The target was an HTH cro/C1-type domain-containing protein.

Target sequence: MTEKDDVRLIEPSHPGGFVKQEILAPHGLSVTEAADVLGVTRPALSALLNERAHLSPDMALRLEMAFGVSMETLMRMQNDYDISLARKRASRIRVRPYQGKPVDPLDPIARTGR

Starting nanobody binder, numbered sequentially along the chain: EVQVVESGGGLVQPGGSLRLSCAASGFSFEIDKISVGWYRQAPGNQHERVAIITYSGIAVYPDSVKGRFTISRDNAKNTGYLQMNSLKSEDTAVYYCAAIRILIPIKTYWGQGTQVTVSS

Modelled complex:
Amino acid sequence: MTEKDDVRLIEPSHPGGFVKQEILAPHGLSVTEAADVLGVTRPALSALLNERAHLSPDMALRLEMAFGVSMETLMRMQNDYDISLARKRASRIRVRPYQGKPVDPLDPIARTGR
Amino acid sequence: EVQVVESGGGLVQPGGSLRLSCAASGFSFEIDKISVGWYRQAPGNQHERVAIITYSGIAVYPDSVKGRFTISRDNAKNTGYLQMNSLKSEDTAVYYCAAIRILIPIKTYWGQGTQVTVSS
Repeated sequence: MTEKDDVRLIEPSHPGGFVKQEILAPHGLSVTEAADVLGVTRPALSALLNERAHLSPDMALRLEMAFGVSMETLMRMQNDYDISLARKRASRIRVRPYQGKPVDPLDPIARTGR
Repeated sequence: EVQVVESGGGLVQPGGSLRLSCAASGFSFEIDKISVGWYRQAPGNQHERVAIITYSGIAVYPDSVKGRFTISRDNAKNTGYLQMNSLKSEDTAVYYCAAIRILIPIKTYWGQGTQVTVSS
């Protein structure tokens, strides 16, 4: 138990894998059966479970309504995963820090320090 | 203490009916958002899921039992049920109830099993 909790704290993972292994597998549901339960198409669900599509808020709500898992927890997993991927791409993004306009010393607002 | 106990098994002739019950204690079906599953295992075979009813009440069946078996739940009694009609000799197995808790940590609680025997 303790070691599982430690592993969970180490890395964010795509929520599709969590849905597949921790929600659908315990219910013994095939992708087709789960899609029917969730009221979605099989291709839409398969794309999520194979980690080819983001977990949408609509899908997270359907999972909560059908299985009781917290949609907030699922969306947090997606957000953490997206942040991790974005950090890995940081060197490919060219953005200069915004420097703003110089403060004019004669501007009344600048003199008040506001 | 969490407990899951099956009952209602027995000997029945082909074409007959049985109703299995799955009584749970130590948690609440509604508060703990429990799904109920029924599995069976005949000697020499792997476990087969024969019914699942989700926390929200959606029931799913494999083709082998569809139309003959009906899963239901009574949240006030913390009890799941499996109504088995038109029983065949191929339905002979030990039947196990699973109470599935999706709340983290996710856990499945299994009963001890109840024997169903369909023979003339």

All structures and all effects of mutations were computational predictions, not measurements.

The first candidate, K33R, was predicted to bind about as well as the starting design, which remained the baseline. In the binder's CDR1, Lys33 had rested against target Gly68. Arginine kept that contact and added a hydrogen bond to the glycine's backbone, but the extra bond brought no evident benefit.

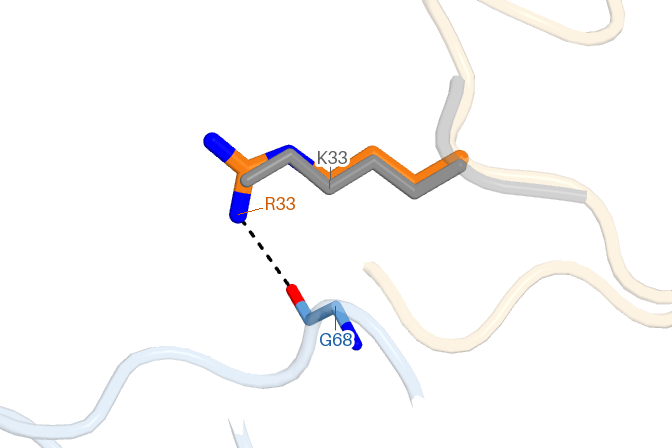
K33R beside target Gly68, with the old side chain in gray, the new one in orange and the target in blue. The close-ups each come from a single predicted structure, whose polar contacts are dashed; the text follows the consensus of the predictions, so the two can differ.

Combining K33S with I100M was predicted to destabilize the complex greatly. In the baseline, binder Lys33 touched target Gly68, while Ile100 in CDR3 lay against target Pro26 and His27. The candidate could not be placed reliably on the target, so its contacts were unknown, and the loss could not be assigned to either mutation.

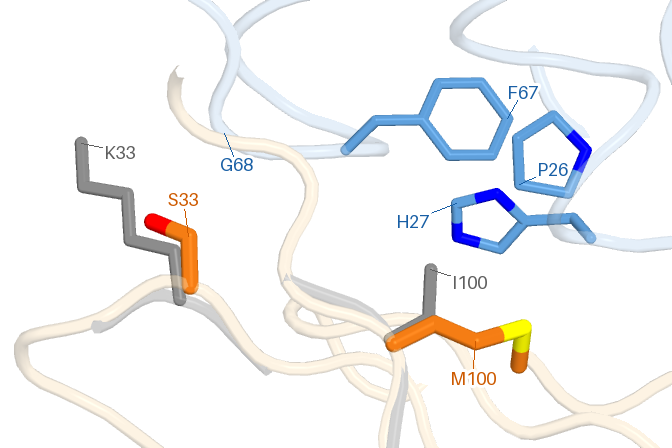
K33S and I100M, overlaid on the baseline pose near target Pro26, His27 and Gly68.

A candidate with I52V and S56F, both in CDR2, was predicted to bind worse. Binder Ile52 had contacted target His27, and binder Ser56 had sat against target Ala66, hydrogen bonding to its backbone. No dependable pose emerged for the candidate. Valine shortens the reach of position 52, while phenylalanine replaces a small hydroxyl with a bulky ring, and either could have disturbed the fit.

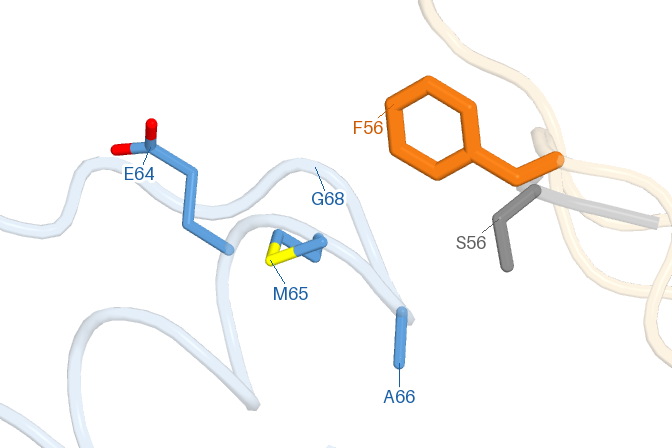
S56F with target Glu64, Met65, Ala66 and Gly68.

On its own, Y55V was predicted to destabilize the complex. Tyr55 in CDR2 had spanned target Phe67 and Gly68, whereas valine reached only Phe67. The broad aromatic ring probably covered this end of the target helix better than a short, branched side chain could.

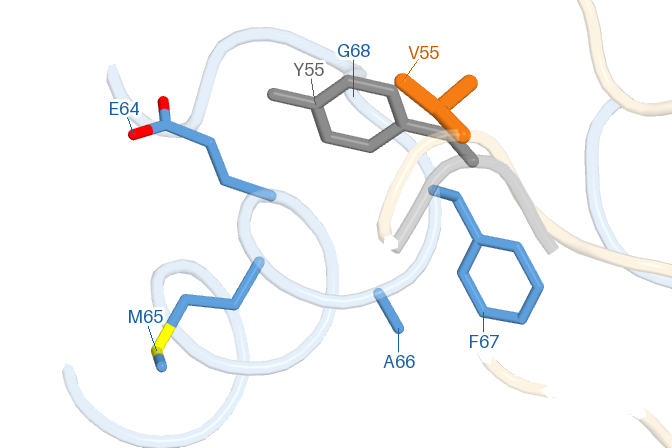
Y55V alongside the target segment from Glu64 to Gly68.

For V60Y with I102A, the prediction was much worse binding. Val60 in CDR2 had lain against target Leu29 and Glu33, and Ile102 in CDR3 against target His27 and Val69. The candidate's position on the target was uncertain. Crowding by tyrosine and the loss of nonpolar surface with alanine were both plausible causes.

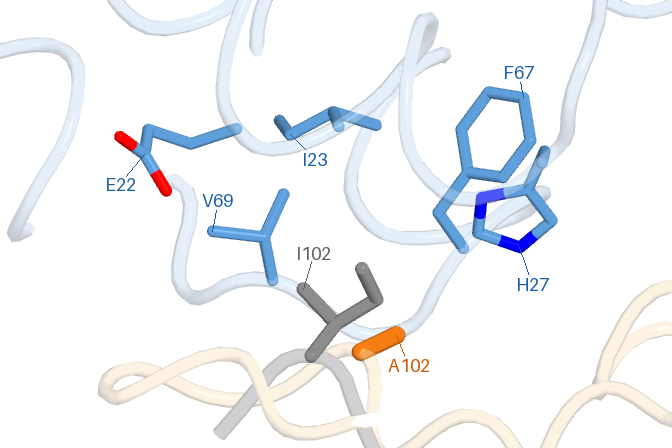
I102A, superimposed on the baseline pose near target Ile23, His27, Phe67 and Val69.

Together, T54V and I102L were predicted to stabilize the complex, and both entered the baseline. In CDR2, Val54 kept threonine's contact with target Phe67 but gave up its hydrogen bond to the backbone of target Ala66. Binder Ser56 also lost its earlier bond there, and the backbones of binder Tyr55 and Ser56 now bonded to that of Ala66. In CDR3, Leu102 stayed on target His27 and exchanged target Val69 for Ile23 and Phe67. Main-chain pairing, a better hydrophobic fit or both could have accounted for the gain.

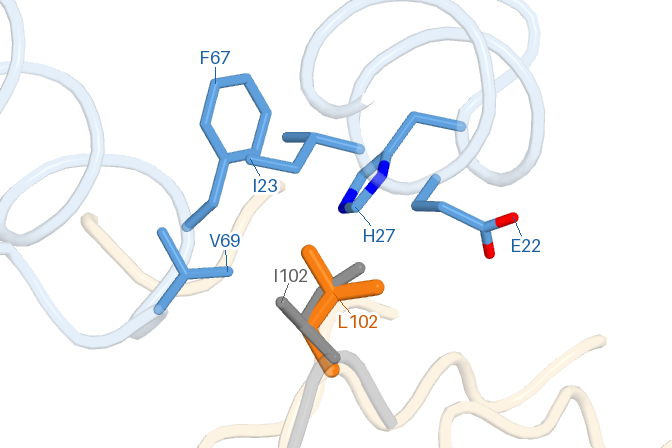
I102L among target Ile23, His27, Phe67 and Val69.

The CDR2 pair I58W and V60I was predicted to bind much worse than this new baseline. Binder Trp58 retained isoleucine's contact with target Val37 and extended to Asp36. Binder Ile60 still touched target Glu33 but met Val37 in place of Leu29. These contacts did not readily explain so large a loss, although enlarging two nearby side chains may have strained the fit against the helix.

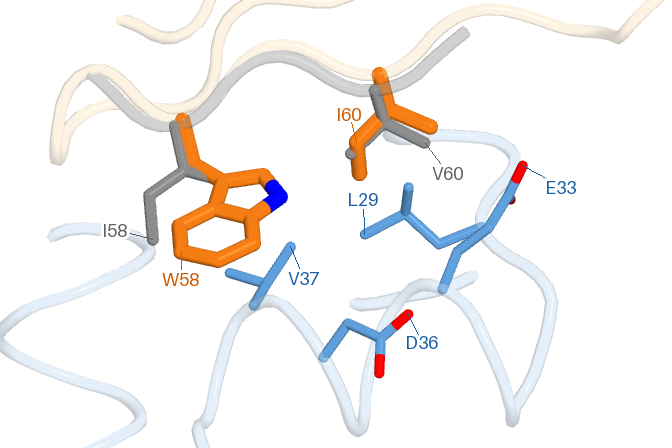
I58W and V60I facing target Leu29, Glu33, Asp36 and Val37.

Pairing the reversion V54T with I106G was predicted to destabilize the complex. Binder Thr54 stayed against target Phe67 and regained its bond to the Ala66 backbone. Binder Ser56 bonded to the target backbone at Met65 and Ala66, but the main-chain pairing of CDR2 with Ala66 disappeared. In CDR3, Ile106 had touched target Glu22, whereas glycine made no lasting contact. The added hydrogen bonds apparently did not offset what was lost.

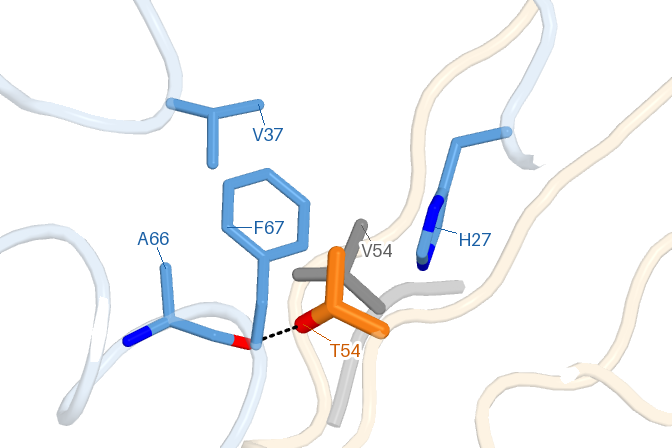
V54T with target His27, Val37, Ala66 and Phe67.

With K33F and L102I, the binder was predicted to bind far worse. Its Phe33 lay on target Gly68 as lysine had, and its Ile102 kept target His27 and Phe67 while trading Ile23 for Val69. Removing the positive charge at position 33 may have mattered, as may the earlier branching of isoleucine at position 102, but the two effects were not separated.

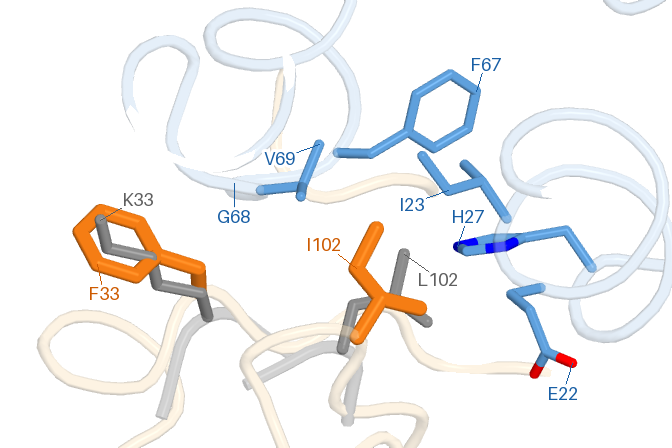
K33F and L102I near target Ile23, His27, Phe67, Gly68 and Val69.

The next candidate, K33L with L102I, was predicted to destabilize the complex severely. In the baseline, binder Lys33 met target Gly68, and binder Leu102 met target Ile23, His27 and Phe67. The candidate gave no trustworthy pose for comparison. Like the preceding one, it combined a nonpolar residue at position 33 with isoleucine at 102, leaving the same ambiguity.

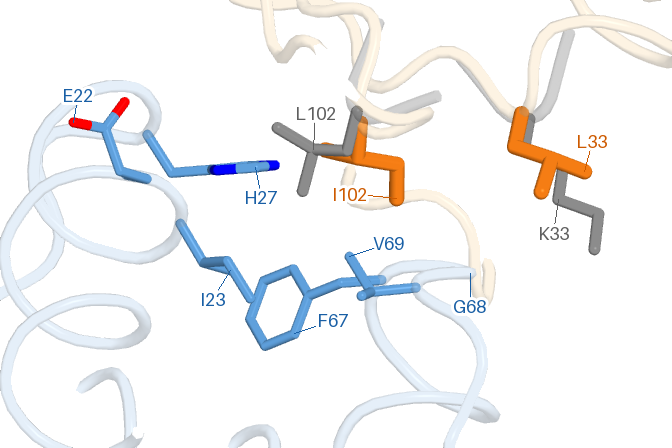
K33L and L102I with target Ile23, His27, Phe67 and Gly68.

Introducing S35H and I100Y gave a candidate predicted to bind much worse. Ser35 in CDR1 had touched and hydrogen bonded to target His27, and binder Ile100 had rested on that histidine and the adjacent Pro26. The new contacts could not be established with confidence. Placing two rings around the same target residue may have overcrowded the site.

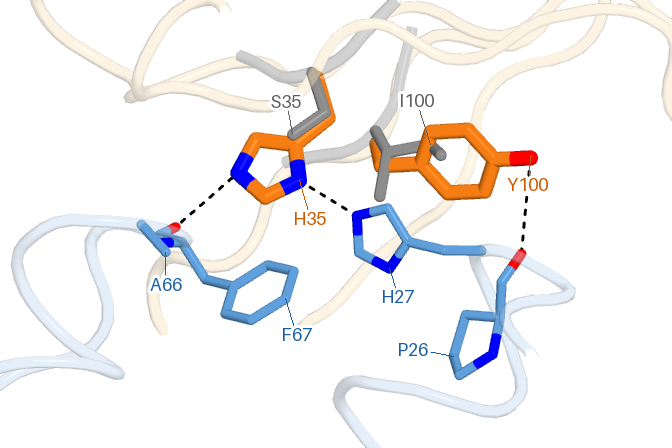
S35H and I100Y with target Pro26, His27, Ala66 and Phe67.

The single mutation I52T was predicted to destabilize the complex. Binder Thr52 remained against target His27 and added a hydrogen bond to its backbone, while Arg49 in the binder's framework gained contact with target Gly28. The larger nonpolar surface of isoleucine thus appeared more useful here than a new polar bond, which must repay the cost of removing water from its partners.

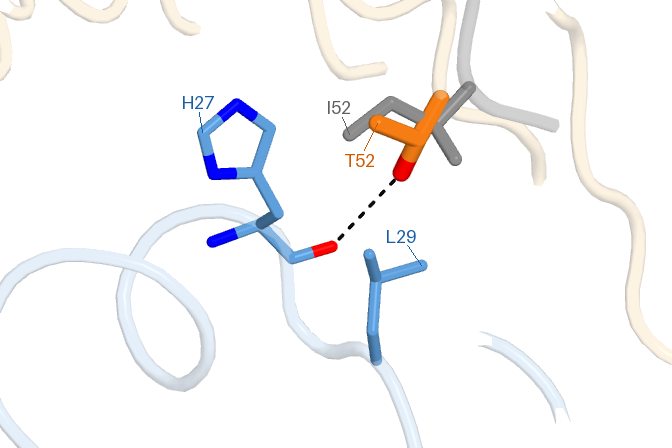
I52T next to target His27 and Leu29.

A candidate carrying K33R and S56G was predicted to bind better and became the baseline. Binder Arg33 again added a hydrogen bond to the backbone of target Gly68. Binder Gly56 lost serine's packing against target Ala66 but preserved the main-chain bond, and binder Val54 now reached that alanine. Glycine may have let CDR2 settle more comfortably. Since K33R alone had been neutral in the starting design, the gain plausibly involved S56G, although that mutation was never tested alone.

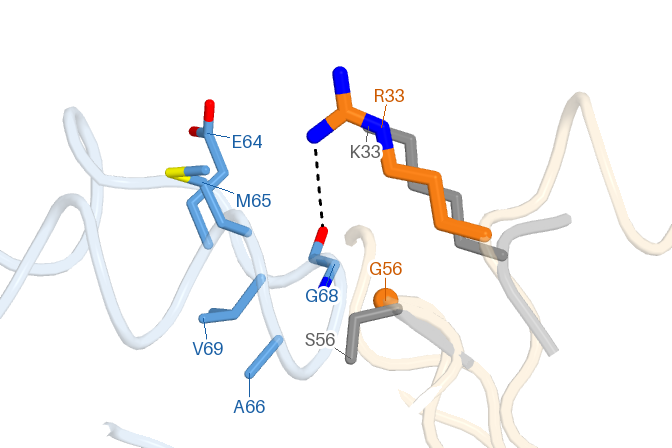
K33R and S56G near target Met65, Ala66, Gly68 and Val69.

V60D together with L103N was predicted to destabilize the complex strongly. Binder Val60 had contacted target Leu29 and Glu33, whereas Leu103 in CDR3 only grazed target Gly68. No reliable arrangement was found for the candidate. Aspartate would have put a negative charge beside a leucine and a glutamate, a likely mismatch, but a contribution from L103N could not be excluded.

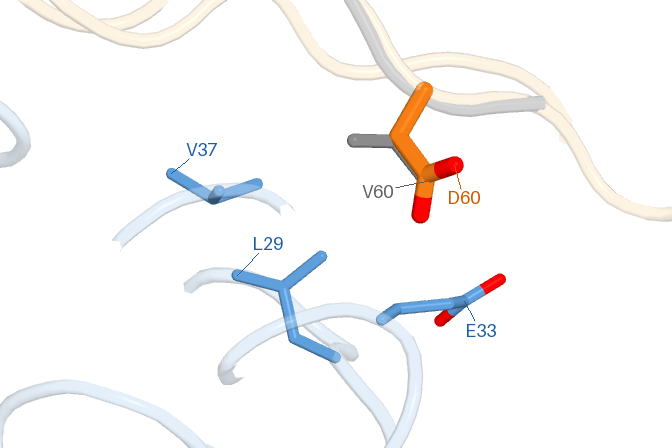
V60D, overlaid on the baseline pose beside target Leu29, Glu33 and Val37.

The combination of I100G and L102I was predicted to bind far worse. Binder Gly100 kept no steady hold on target Pro26 or His27, which isoleucine had covered. Binder Ile102 retained target His27 and Val69 but no longer reached Ile23. The hydrogen bond from framework Tyr39 to the backbone of target Pro26 also vanished, as did contact between binder Ile106 and target Phe18. This pattern suggested a loosening that spread beyond the mutated sites.

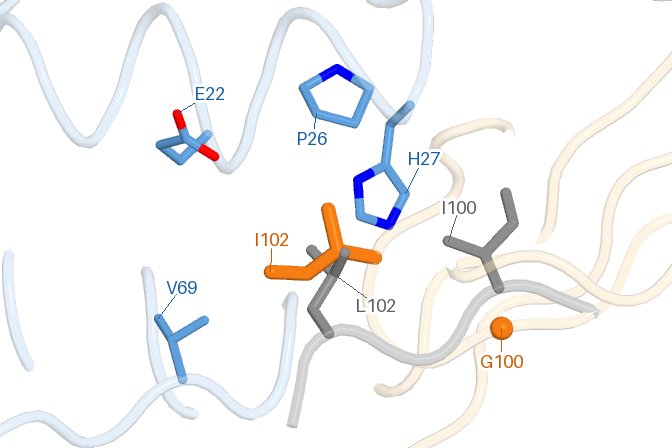
I100G and L102I near target Glu22, Pro26, His27 and Val69, with the baseline binder laid onto the candidate's pose.

By itself, L102M was predicted to stabilize the complex, and it was carried forward. Binder Met102 kept leucine's contacts with target Ile23 and His27 and touched Phe67 instead of Val69. Nearby in CDR3, Ile104 gained contacts with target Phe18, Val69 and Thr73. The flexible, unbranched methionine may have allowed the loop to lie more fully on this largely hydrophobic surface. That apparently outweighed losses at target Ala66, which no longer touched binder Val54 or bonded to the backbone of binder Tyr55.

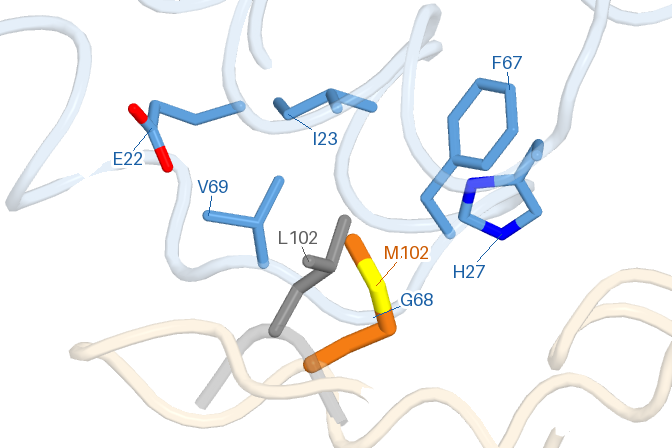
L102M among target Ile23, His27, Phe67 and Val69.

With R33I and V54T, the candidate was predicted to bind much worse, leaving the baseline unchanged. Binder Ile33 still touched target Gly68 but lacked arginine's hydrogen bond, while binder Thr54 stayed on target Phe67 and bonded to the Ala66 backbone. Binder Ile106 gained contact with target Pro26, but binder Tyr39 lost its bond to that residue. Binder Met102 and Ile104 also parted from target Phe67 and Phe18, respectively. Neither mutation could be held solely responsible for these wider changes.

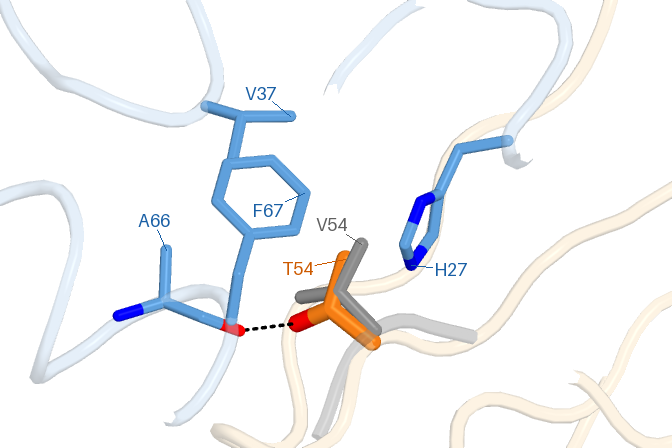
V54T beside target His27, Val37, Ala66 and Phe67.

The best design overall carried K33R, T54V, S56G and I102M relative to the start. It was predicted to bind far better than the starting nanobody, and its interface was modelled with confidence.

Final binder sequence: EVQVVESGGGLVQPGGSLRLSCAASGFSFEIDRISVGWYRQAPGNQHERVAIIVYGGIAVYPDSVKGRFTISRDNAKNTGYLQMNSLKSEDTAVYYCAAIRMLIPIKTYWGQGTQVTVSS

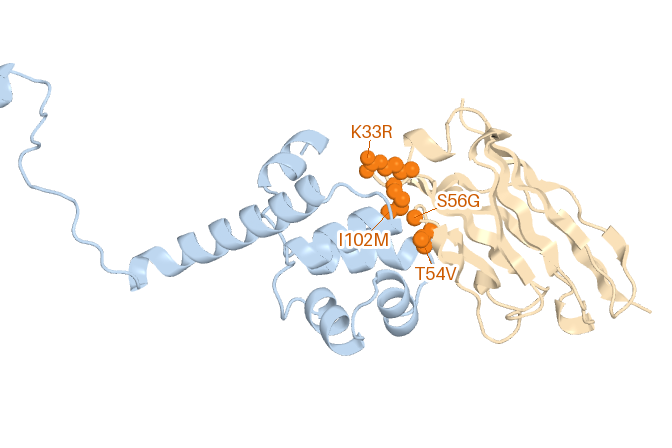
The whole final complex, with the target in pale blue, the binder in pale orange and the side chains that differ from the start as orange spheres.

Taken together, the predictions favored a binder that surrounded target His27 with nonpolar side chains (Ile52, Ile100 and Met102) and a small hydrogen-bonding partner, Ser35. At binder position 102, methionine was preferred to leucine, and the best design had it against target Ile23 and Phe67, with binder Ile104 covering target Phe18, Val69 and Thr73. Along target Ala66 to Gly68, the favored binder combination was nonpolar Val54, aromatic Tyr55, a main-chain bond from Gly56 and a long, positively charged Arg33. Binder Ile58 and Val60 supplied modest aliphatic contacts near target Leu29, Glu33 and Val37. In the framework, Tyr39 and Arg49 bonded to the target backbone, and Arg49 formed a salt bridge with target Glu33, although neither position was varied.

The predictions argued most directly against threonine at binder position 52 and valine at 55. With less certainty, because the mutations came in pairs, they also disfavored serine or nonpolar residues at 33, a return to threonine at 54, rings at 35, 56, 58, 60 or 100, a negative charge at 60, alanine or isoleucine at 102, and glycine at 100 or 106. In general, they favored well-fitted nonpolar packing and main-chain pairing, and an added side-chain hydrogen bond was not enough by itself to improve predicted binding.